# A nanobody against a DUF86 domain-containing protein

An arginine projected from a helix of the target, a DUF86 domain-containing protein, offering a positive charge beside a patch of proline, methionine, leucine and valine side chains. Glutamates, lysines and a short loop also lined the site.

Target sequence: MKNDIVYIKHIIDSIEKIESYTDQLGKEGFIKSGLIQDAVIRNLEIIGEATKNISIEFRKEHQGIPWRNMAGLRDVLIHDYFGVDLEIVWNVVEKELSKVKIELIDLI

Starting nanobody: EVQLVESGGGLVQAGGSLGLSCSASGLSFLFYDMGWYRQAPGKQREFVARIEGDGSTNYADTVKGRFTISRDNAKNTVYLQMNSLKPEDTAVYYCSSRRAGGPDYWGQGTLVTVSS

Folding the sequences together gives this model.
Amino acid sequence: MKNDIVYIKHIIDSIEKIESYTDQLGKEGFIKSGLIQDAVIRNLEIIGEATKNISIEFRKEHQGIPWRNMAGLRDVLIHDYFGVDLEIVWNVVEKELSKVKIELIDLI
Amino acid sequence: EVQLVESGGGLVQAGGSLGLSCSASGLSFLFYDMGWYRQAPGKQREFVARIEGDGSTNYADTVKGRFTISRDNAKNTVYLQMNSLKPEDTAVYYCSSRRAGGPDYWGQGTLVTVSS
Repeated sequence: MKNDIVYIKHIIDSIEKIESYTDQLGKEGFIKSGLIQDAVIRNLEIIGEATKNISIEFRKEHQGIPWRNMAGLRDVLIHDYFGVDLEIVWNVVEKELSKVKIELIDLI
Repeated sequence: EVQLVESGGGLVQAGGSLGLSCSASGLSFLFYDMGWYRQAPGKQREFVARIEGDGSTNYADTVKGRFTISRDNAKNTVYLQMNSLKPEDTAVYYCSSRRAGGPDYWGQGTLVTVSS
């Protein structure tokens, strides 16, 4: 329980970093900046790893949150042979992270 | 808001092939599982295929080896390639999506008719 809250705070922090890095950037700006891409991808991996450390009990209590998809972020993002799909990364940043952040803030 | 629009349905002869597509808006494929269901007249809607956020696919036994689900992240579109079609594949095909733990969303459906 107390460890779960620590990991949730790490996830929120990583989402806020991504939001800061991409503020007013837009999809085209994201595609053009390898530095921003690397920073965003790193923080998505941190989100995935922190999610894996949240207890099963906590996740069952809050089934509206997409825990499985969040935990899988690292695995989806490490494609050594095919590179990272920047469109899917941008879709997560644009469409999902703010919803997840709001849901997580309600838990702490 | 999540919206799903199917296309590609039509009439095809048994043994033929047909490709369906589903245009999705308001979602990311990493956070939504996408799927196809079908409903024949007078029957319950049944599962056909699913592609999960990590790219894993699952198929109903009745379509394994004949149908392939795939997606195009750039177009936010999901596909169902249907080969070796049989008259019993005749149905309205529905695209579906579900955020983990959230409600299912459905398209309006597209009719596939397989004639002998």

Every structure and every effect on binding described here was computed, and none was measured. Numbering is sequential along each chain and follows no antibody scheme.

At the start, the binder's Leu30 and Phe31 in CDR1 covered the nonpolar patch, its Asp33 and Glu52 paired with target Arg68, and CDR3 rested against target Pro66. Each variant was made from, and compared with, the best design so far, called the baseline. All substitutions were in the binder and were carried forward only where stated.

## Ser56 to aspartate

Aspartate in place of Ser56 was predicted to weaken binding. This CDR2 serine had no steady contact with the target, and the variant could not be placed reliably, so the contacts left the result unexplained.

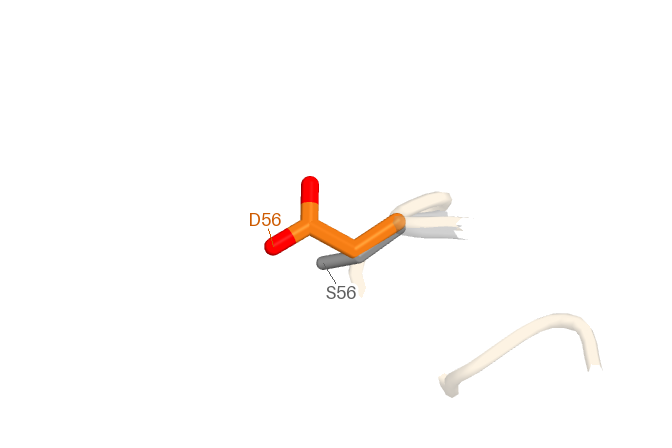
Aspartate (orange) in place of Ser56 (gray), overlaid on the baseline pose, with no target residue (blue in other close-ups) near enough to draw. In every panel, a dashed line is a polar contact in that particular model; only those that persist from model to model count as bonds in the text.

## Tyr32 to glutamate

With glutamate in place of Tyr32, predicted affinity was lower. The CDR1 tyrosine had rested against target Glu96. The new arrangement was uncertain, but two neighboring carboxylates would probably repel each other.

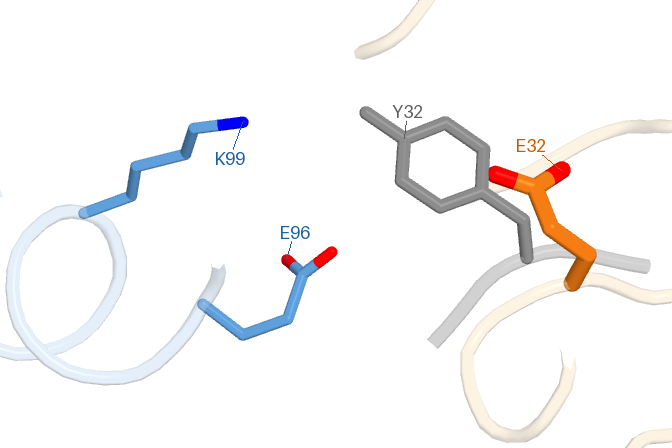
Glutamate in place of Tyr32, with target Glu96 and Lys99.

## Arg99 to threonine

Threonine in place of Arg99 was expected to hurt. Despite the like charge of target Lys99 nearby, this CDR3 arginine had lain against target Pro66 and formed a salt bridge with Glu103. No dependable pose emerged, and short, neutral threonine presumably could not fill either role.

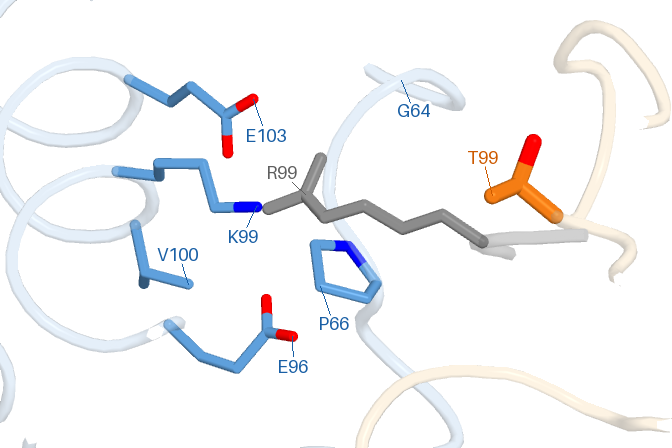
Threonine in place of Arg99, overlaid on the baseline pose, with target Pro66, Lys99 and Glu103.

## Leu30 to lysine, Arg99 to tyrosine

Lysine in place of Leu30, with tyrosine in place of Arg99, was inferior by the score. The leucine had nestled among target Val76, Ile88 and Val92, and the variant's position was unresolved. Burying a charge there or losing the arginine's salt bridge could each have been responsible.

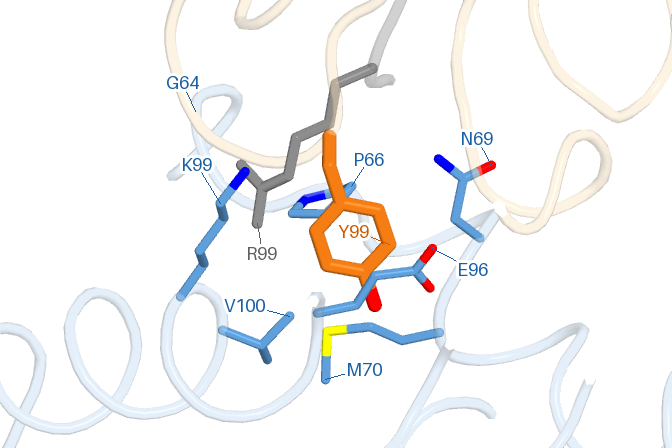
Tyrosine in place of Arg99, with target Pro66, Glu96 and Lys99.

## Ser28 to isoleucine, Arg99 to asparagine

With isoleucine in place of Ser28 and asparagine in place of Arg99, the nanobody was less likely to bind, by the model. The CDR1 serine had touched target Asn91, Val92 and Glu96, hydrogen bonding to the last through its backbone. No clear pose remained, and added bulk could not be separated from lost charge.

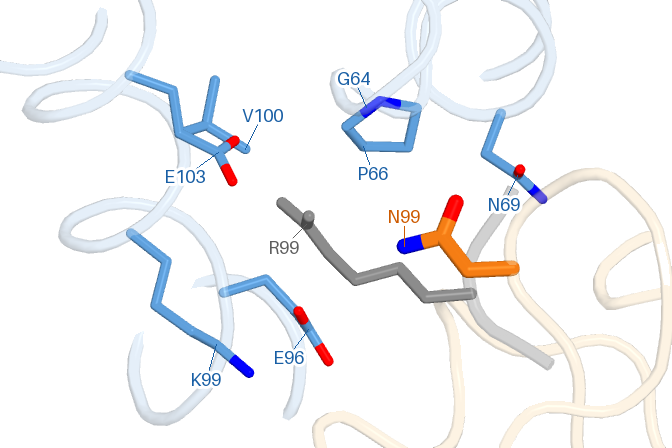
Asparagine in place of Arg99, overlaid on the baseline pose, with target Pro66, Glu96 and Glu103.

## Phe31 to isoleucine

Isoleucine in place of Phe31 lowered predicted affinity. The ring had occupied a pocket formed by target Pro66, Met70, Leu73, Val92, Glu96 and Val100. The variant's placement was doubtful, suggesting that a branched hydrocarbon was a poor substitute for a broad, flat ring.

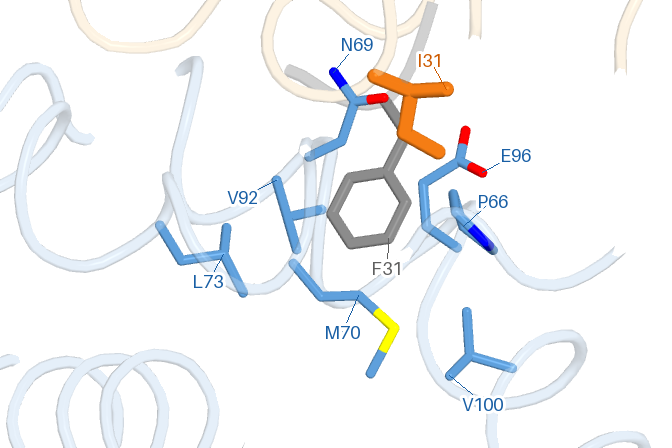
Isoleucine in place of Phe31, with target Pro66, Met70, Leu73 and Val92.

## Phe31 to serine

Serine in place of Phe31 was predicted to weaken binding. The model gave no trustworthy complex. A small polar side chain would probably leave the ring's largely nonpolar pocket unfilled.

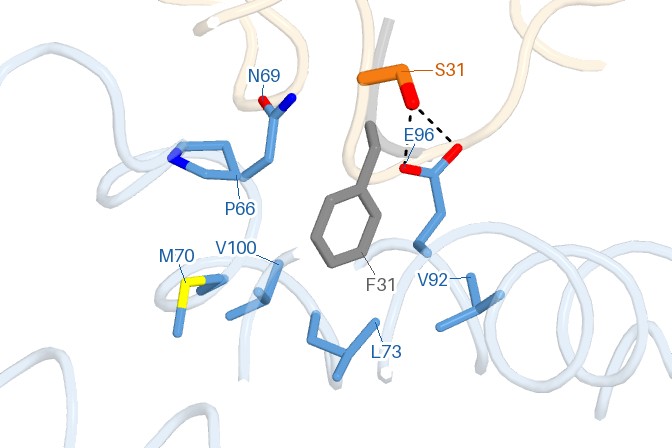
Serine in place of Phe31, with target Met70, Leu73 and Val100.

## Ser28 to glycine, Gly53 to glutamate

Glycine in place of Ser28, with glutamate in place of Gly53, gave far higher predicted affinity, and both entered the baseline. In CDR2, Gly53 had only grazed target Asn69 and Val76, whereas Glu53 formed a salt bridge with target Arg68 and a hydrogen bond to Asn69. Gly28 gave up the serine's packing but kept the backbone bond to target Glu96.

Elsewhere, binder Phe31 gained packing with target Asn69, as did binder Glu52 with Arg68, and binder Arg99 paired with target Glu96. The added charge pairing was a plausible cause, but neither substitution was tested alone.

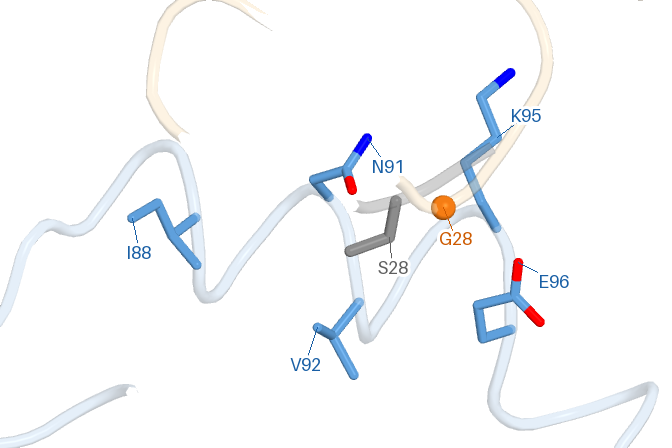
Glycine in place of Ser28, with target Asn91, Val92 and Glu96.

## Phe31 to leucine

Leucine in place of Phe31 was expected to hurt greatly. The ring's contacts, now including target Asn69, gave way to an ill-defined complex. Leucine may have been too small to span the pocket.

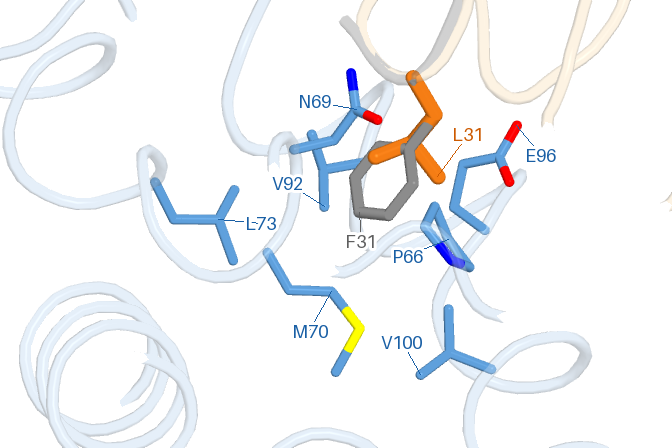
Leucine in place of Phe31, overlaid on the baseline pose, with target Asn69, Met70 and Leu73.

## Leu27 to tryptophan, Phe31 to tyrosine

Tryptophan in place of Leu27, with tyrosine in place of Phe31, was far inferior by the score. The CDR1 leucine had skimmed target Asn91, Lys95 and Glu96, and the variant found no convincing position. Either the bulky indole or a hydroxyl in the nonpolar pocket might have interfered.

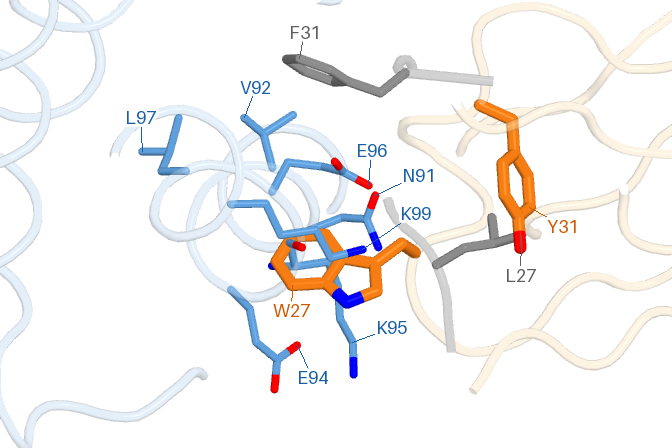
Tryptophan in place of Leu27 and tyrosine in place of Phe31, overlaid on the baseline pose, with target Asn91, Lys95 and Glu96.

## Ala100 to glycine

Glycine in place of Ala100 was predicted to strengthen binding and joined the baseline. The CDR3 alanine had pressed against target Pro66, while glycine lightly brushed the stretch from Gln63 to Pro66. Binder Gly101 switched its backbone hydrogen bond from target Gly64 to Gln63, suggesting that added flexibility let the loop resettle. Binder Leu30 and Arg99 gained packing with target Leu77 and Glu96, respectively, although Gly28 lost its bond to Glu96.

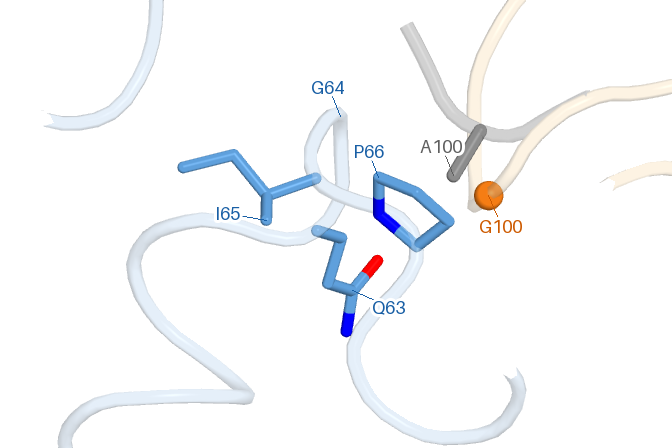
Glycine in place of Ala100, with target Gln63, Gly64, Ile65 and Pro66.

## Arg99 to tyrosine, Gly100 to serine

With tyrosine in place of Arg99 and serine in place of Gly100, the nanobody was much less likely to bind, by the model. Its pose was uncertain. Tyrosine could not reproduce the salt bridges to target Glu96 and Glu103, and serine may also have restricted the loop.

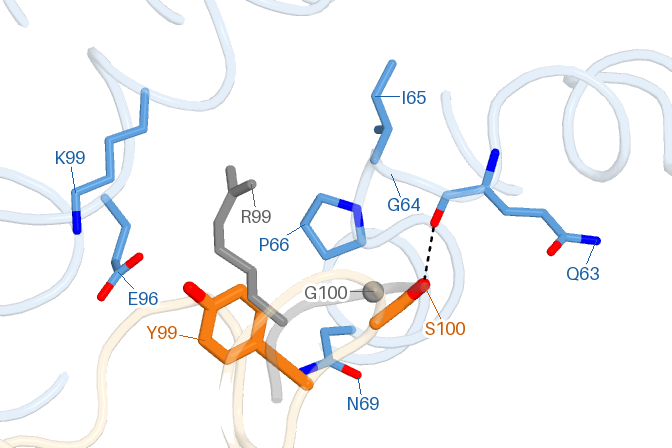
Tyrosine in place of Arg99 and serine in place of Gly100, with target Gln63, Pro66 and Glu96.

## Gly101 to lysine

Lysine in place of Gly101 lowered predicted affinity. It kept the backbone bond to target Gln63 and added packing there, while binder Gly28 regained its bond to target Glu96. However, binder Leu30 and Arg99 lost their packing with target Leu77 and Glu96, which perhaps outweighed those gains.

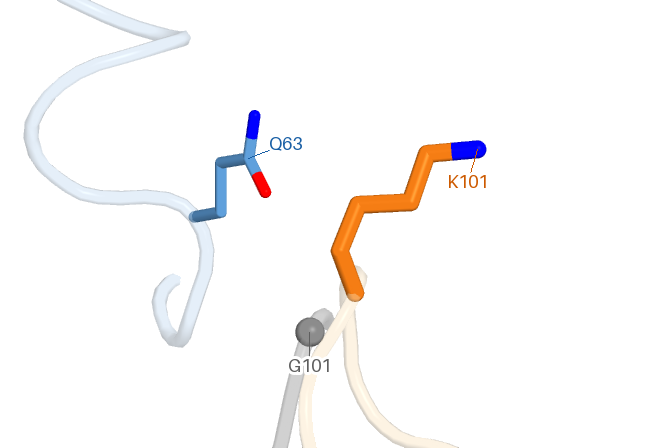
Lysine in place of Gly101, with target Gln63.

## Gly28 to leucine

Leucine in place of Gly28 was predicted to weaken binding sharply. Glycine had made only glancing contact with target Asn91, Lys95 and Glu96. The variant could not be positioned with confidence, possibly because leucine found no room against that helix.

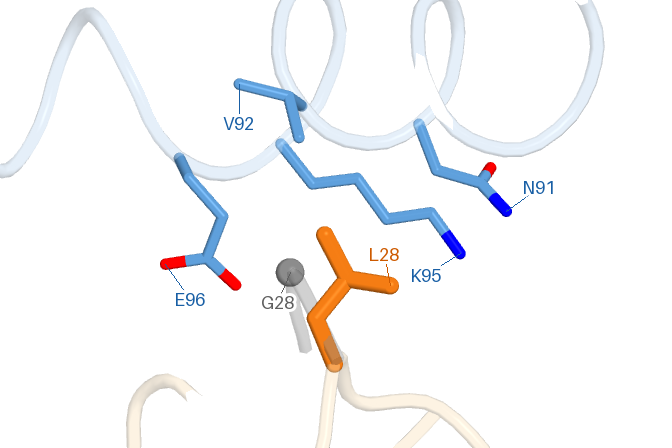
Leucine in place of Gly28, with target Asn91, Lys95 and Glu96.

## Phe31 to tyrosine, Glu53 to glutamine

Tyrosine in place of Phe31, with glutamine in place of Glu53, gave far lower predicted affinity. No reliable structure resulted. One substitution added a hydroxyl to the pocket's ring, and the other removed a charge paired with target Arg68, so either could have been costly.

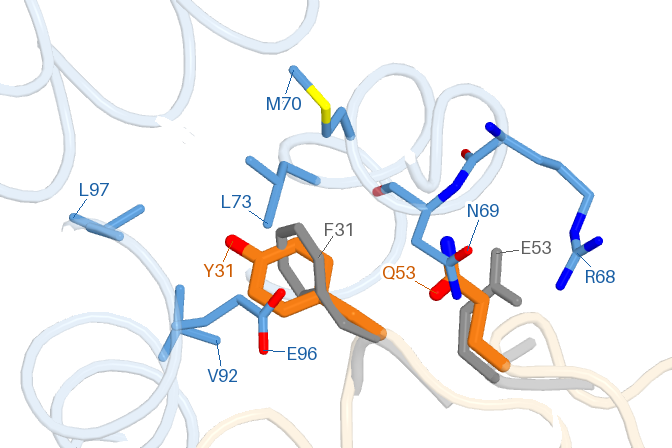
Tyrosine in place of Phe31 and glutamine in place of Glu53, overlaid on the baseline pose, with target Arg68, Asn69 and Met70.

## Phe31 to leucine, on the Gly100 baseline

Leucine in place of Phe31 was again expected to hurt, though less severely than on the earlier baseline. It touched target Pro66, Asn69, Met70 and Glu96 but missed Leu73, Val92 and Val100, apparently underfilling the pocket. Binder Leu27 and Phe29 also lost backbone hydrogen bonds to target Asn91, and bonds gained by binder Gly28 and Asp33 seemed not to compensate.

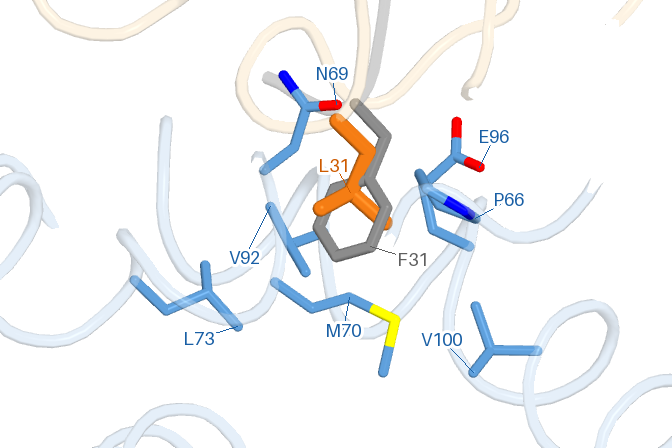
Leucine in place of Phe31, with target Pro66, Met70, Leu73 and Val92.

## Gly28 to alanine

Alanine in place of Gly28 was inferior by the score. It sat more firmly against target Asn91, Lys95 and Glu96, but binder Leu27 lost its backbone bond to Asn91 and Phe31 lost contact with target Val100. Even a methyl group may have displaced CDR1.

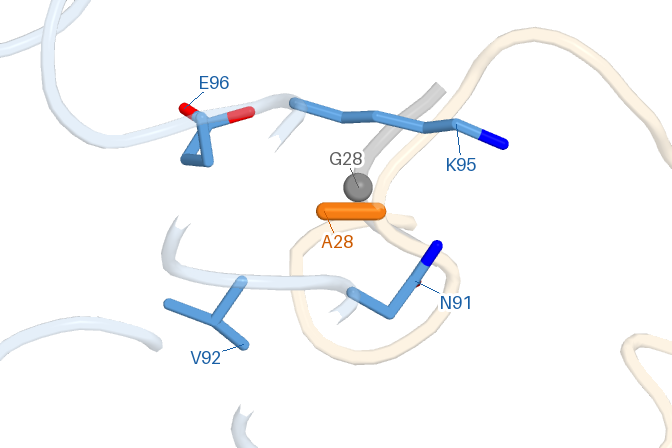
Alanine in place of Gly28, with target Asn91, Lys95 and Glu96.

## Leu30 to isoleucine

Isoleucine in place of Leu30 was expected to help and was kept. It preserved the backbone hydrogen bond to target Asn69 and the packing with Val76, Ile88 and Val92. It no longer reached target Leu77, and binder Phe31 lost target Val100, so the contacts did not explain the gain.

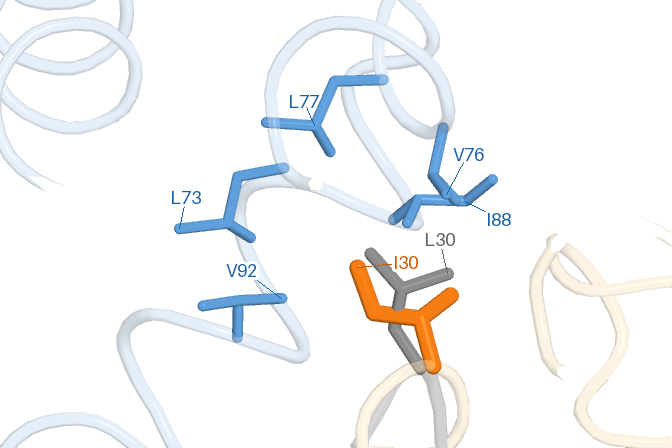
Isoleucine in place of Leu30, with target Val76, Leu77, Ile88 and Val92.

## Phe31 to leucine, Asp33 to threonine

With leucine in place of Phe31 and threonine in place of Asp33, predicted affinity was lower. Leucine fell short of target Leu73 and Val92, while threonine reduced a CDR1 salt bridge with target Arg68 to a faint touch. Both losses may have contributed.

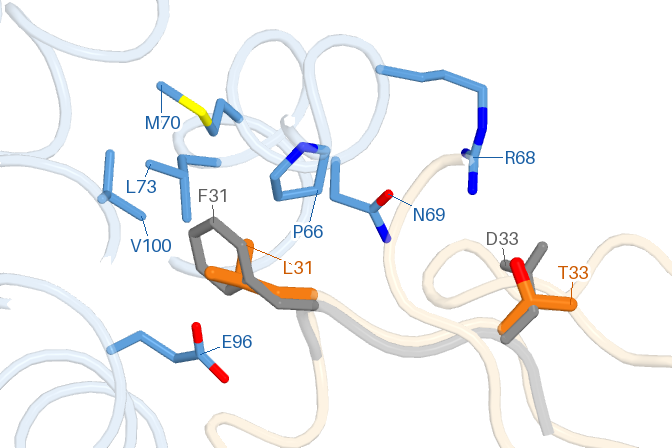
Leucine in place of Phe31 and threonine in place of Asp33, with target Arg68, Asn69 and Leu73.

## The resulting design

The best design carried glycine in place of Ser28, isoleucine in place of Leu30, glutamate in place of Gly53 and glycine in place of Ala100. It was far superior to the start by the score, and its interface was predicted with confidence.

Final nanobody: EVQLVESGGGLVQAGGSLGLSCSASGLGFIFYDMGWYRQAPGKQREFVARIEEDGSTNYADTVKGRFTISRDNAKNTVYLQMNSLKPEDTAVYYCSSRRGGGPDYWGQGTLVTVSS

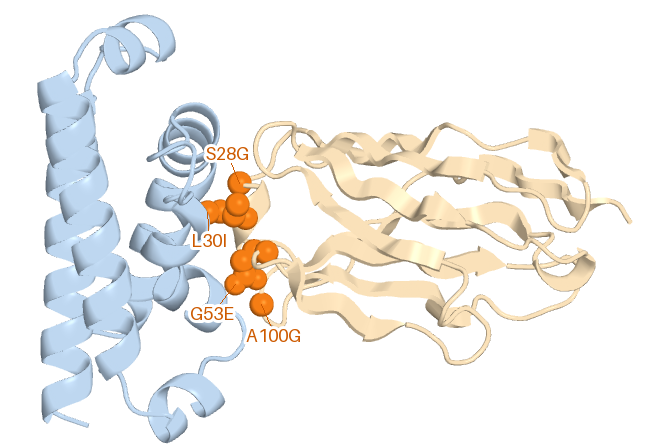
The final complex, with the target pale blue, the binder pale orange and side chains differing from the start as orange spheres.

## What this target wants from a binder

The predictions favored a nonpolar core in CDR1: phenylalanine at binder position 31, in the pocket around target Met70, Leu73 and Val92, and isoleucine at 30, against target Val76 and Ile88. Around it they favored complementary charges, with binder Asp33, Glu52 and Glu53 surrounding target Arg68, and binder Arg99 bridging target Glu96 and Glu103.

Glycine was preferred at binder positions 28, 100 and 101, probably because it let the loops lie close enough for backbone hydrogen bonds to target Asn91 and Gln63. The predictions argued against adding side chains at those glycines, replacing Phe31, or introducing an acid at binder position 32 or 56. They also disfavored removing the paired charges, although only the loss of Arg99 was tested alone.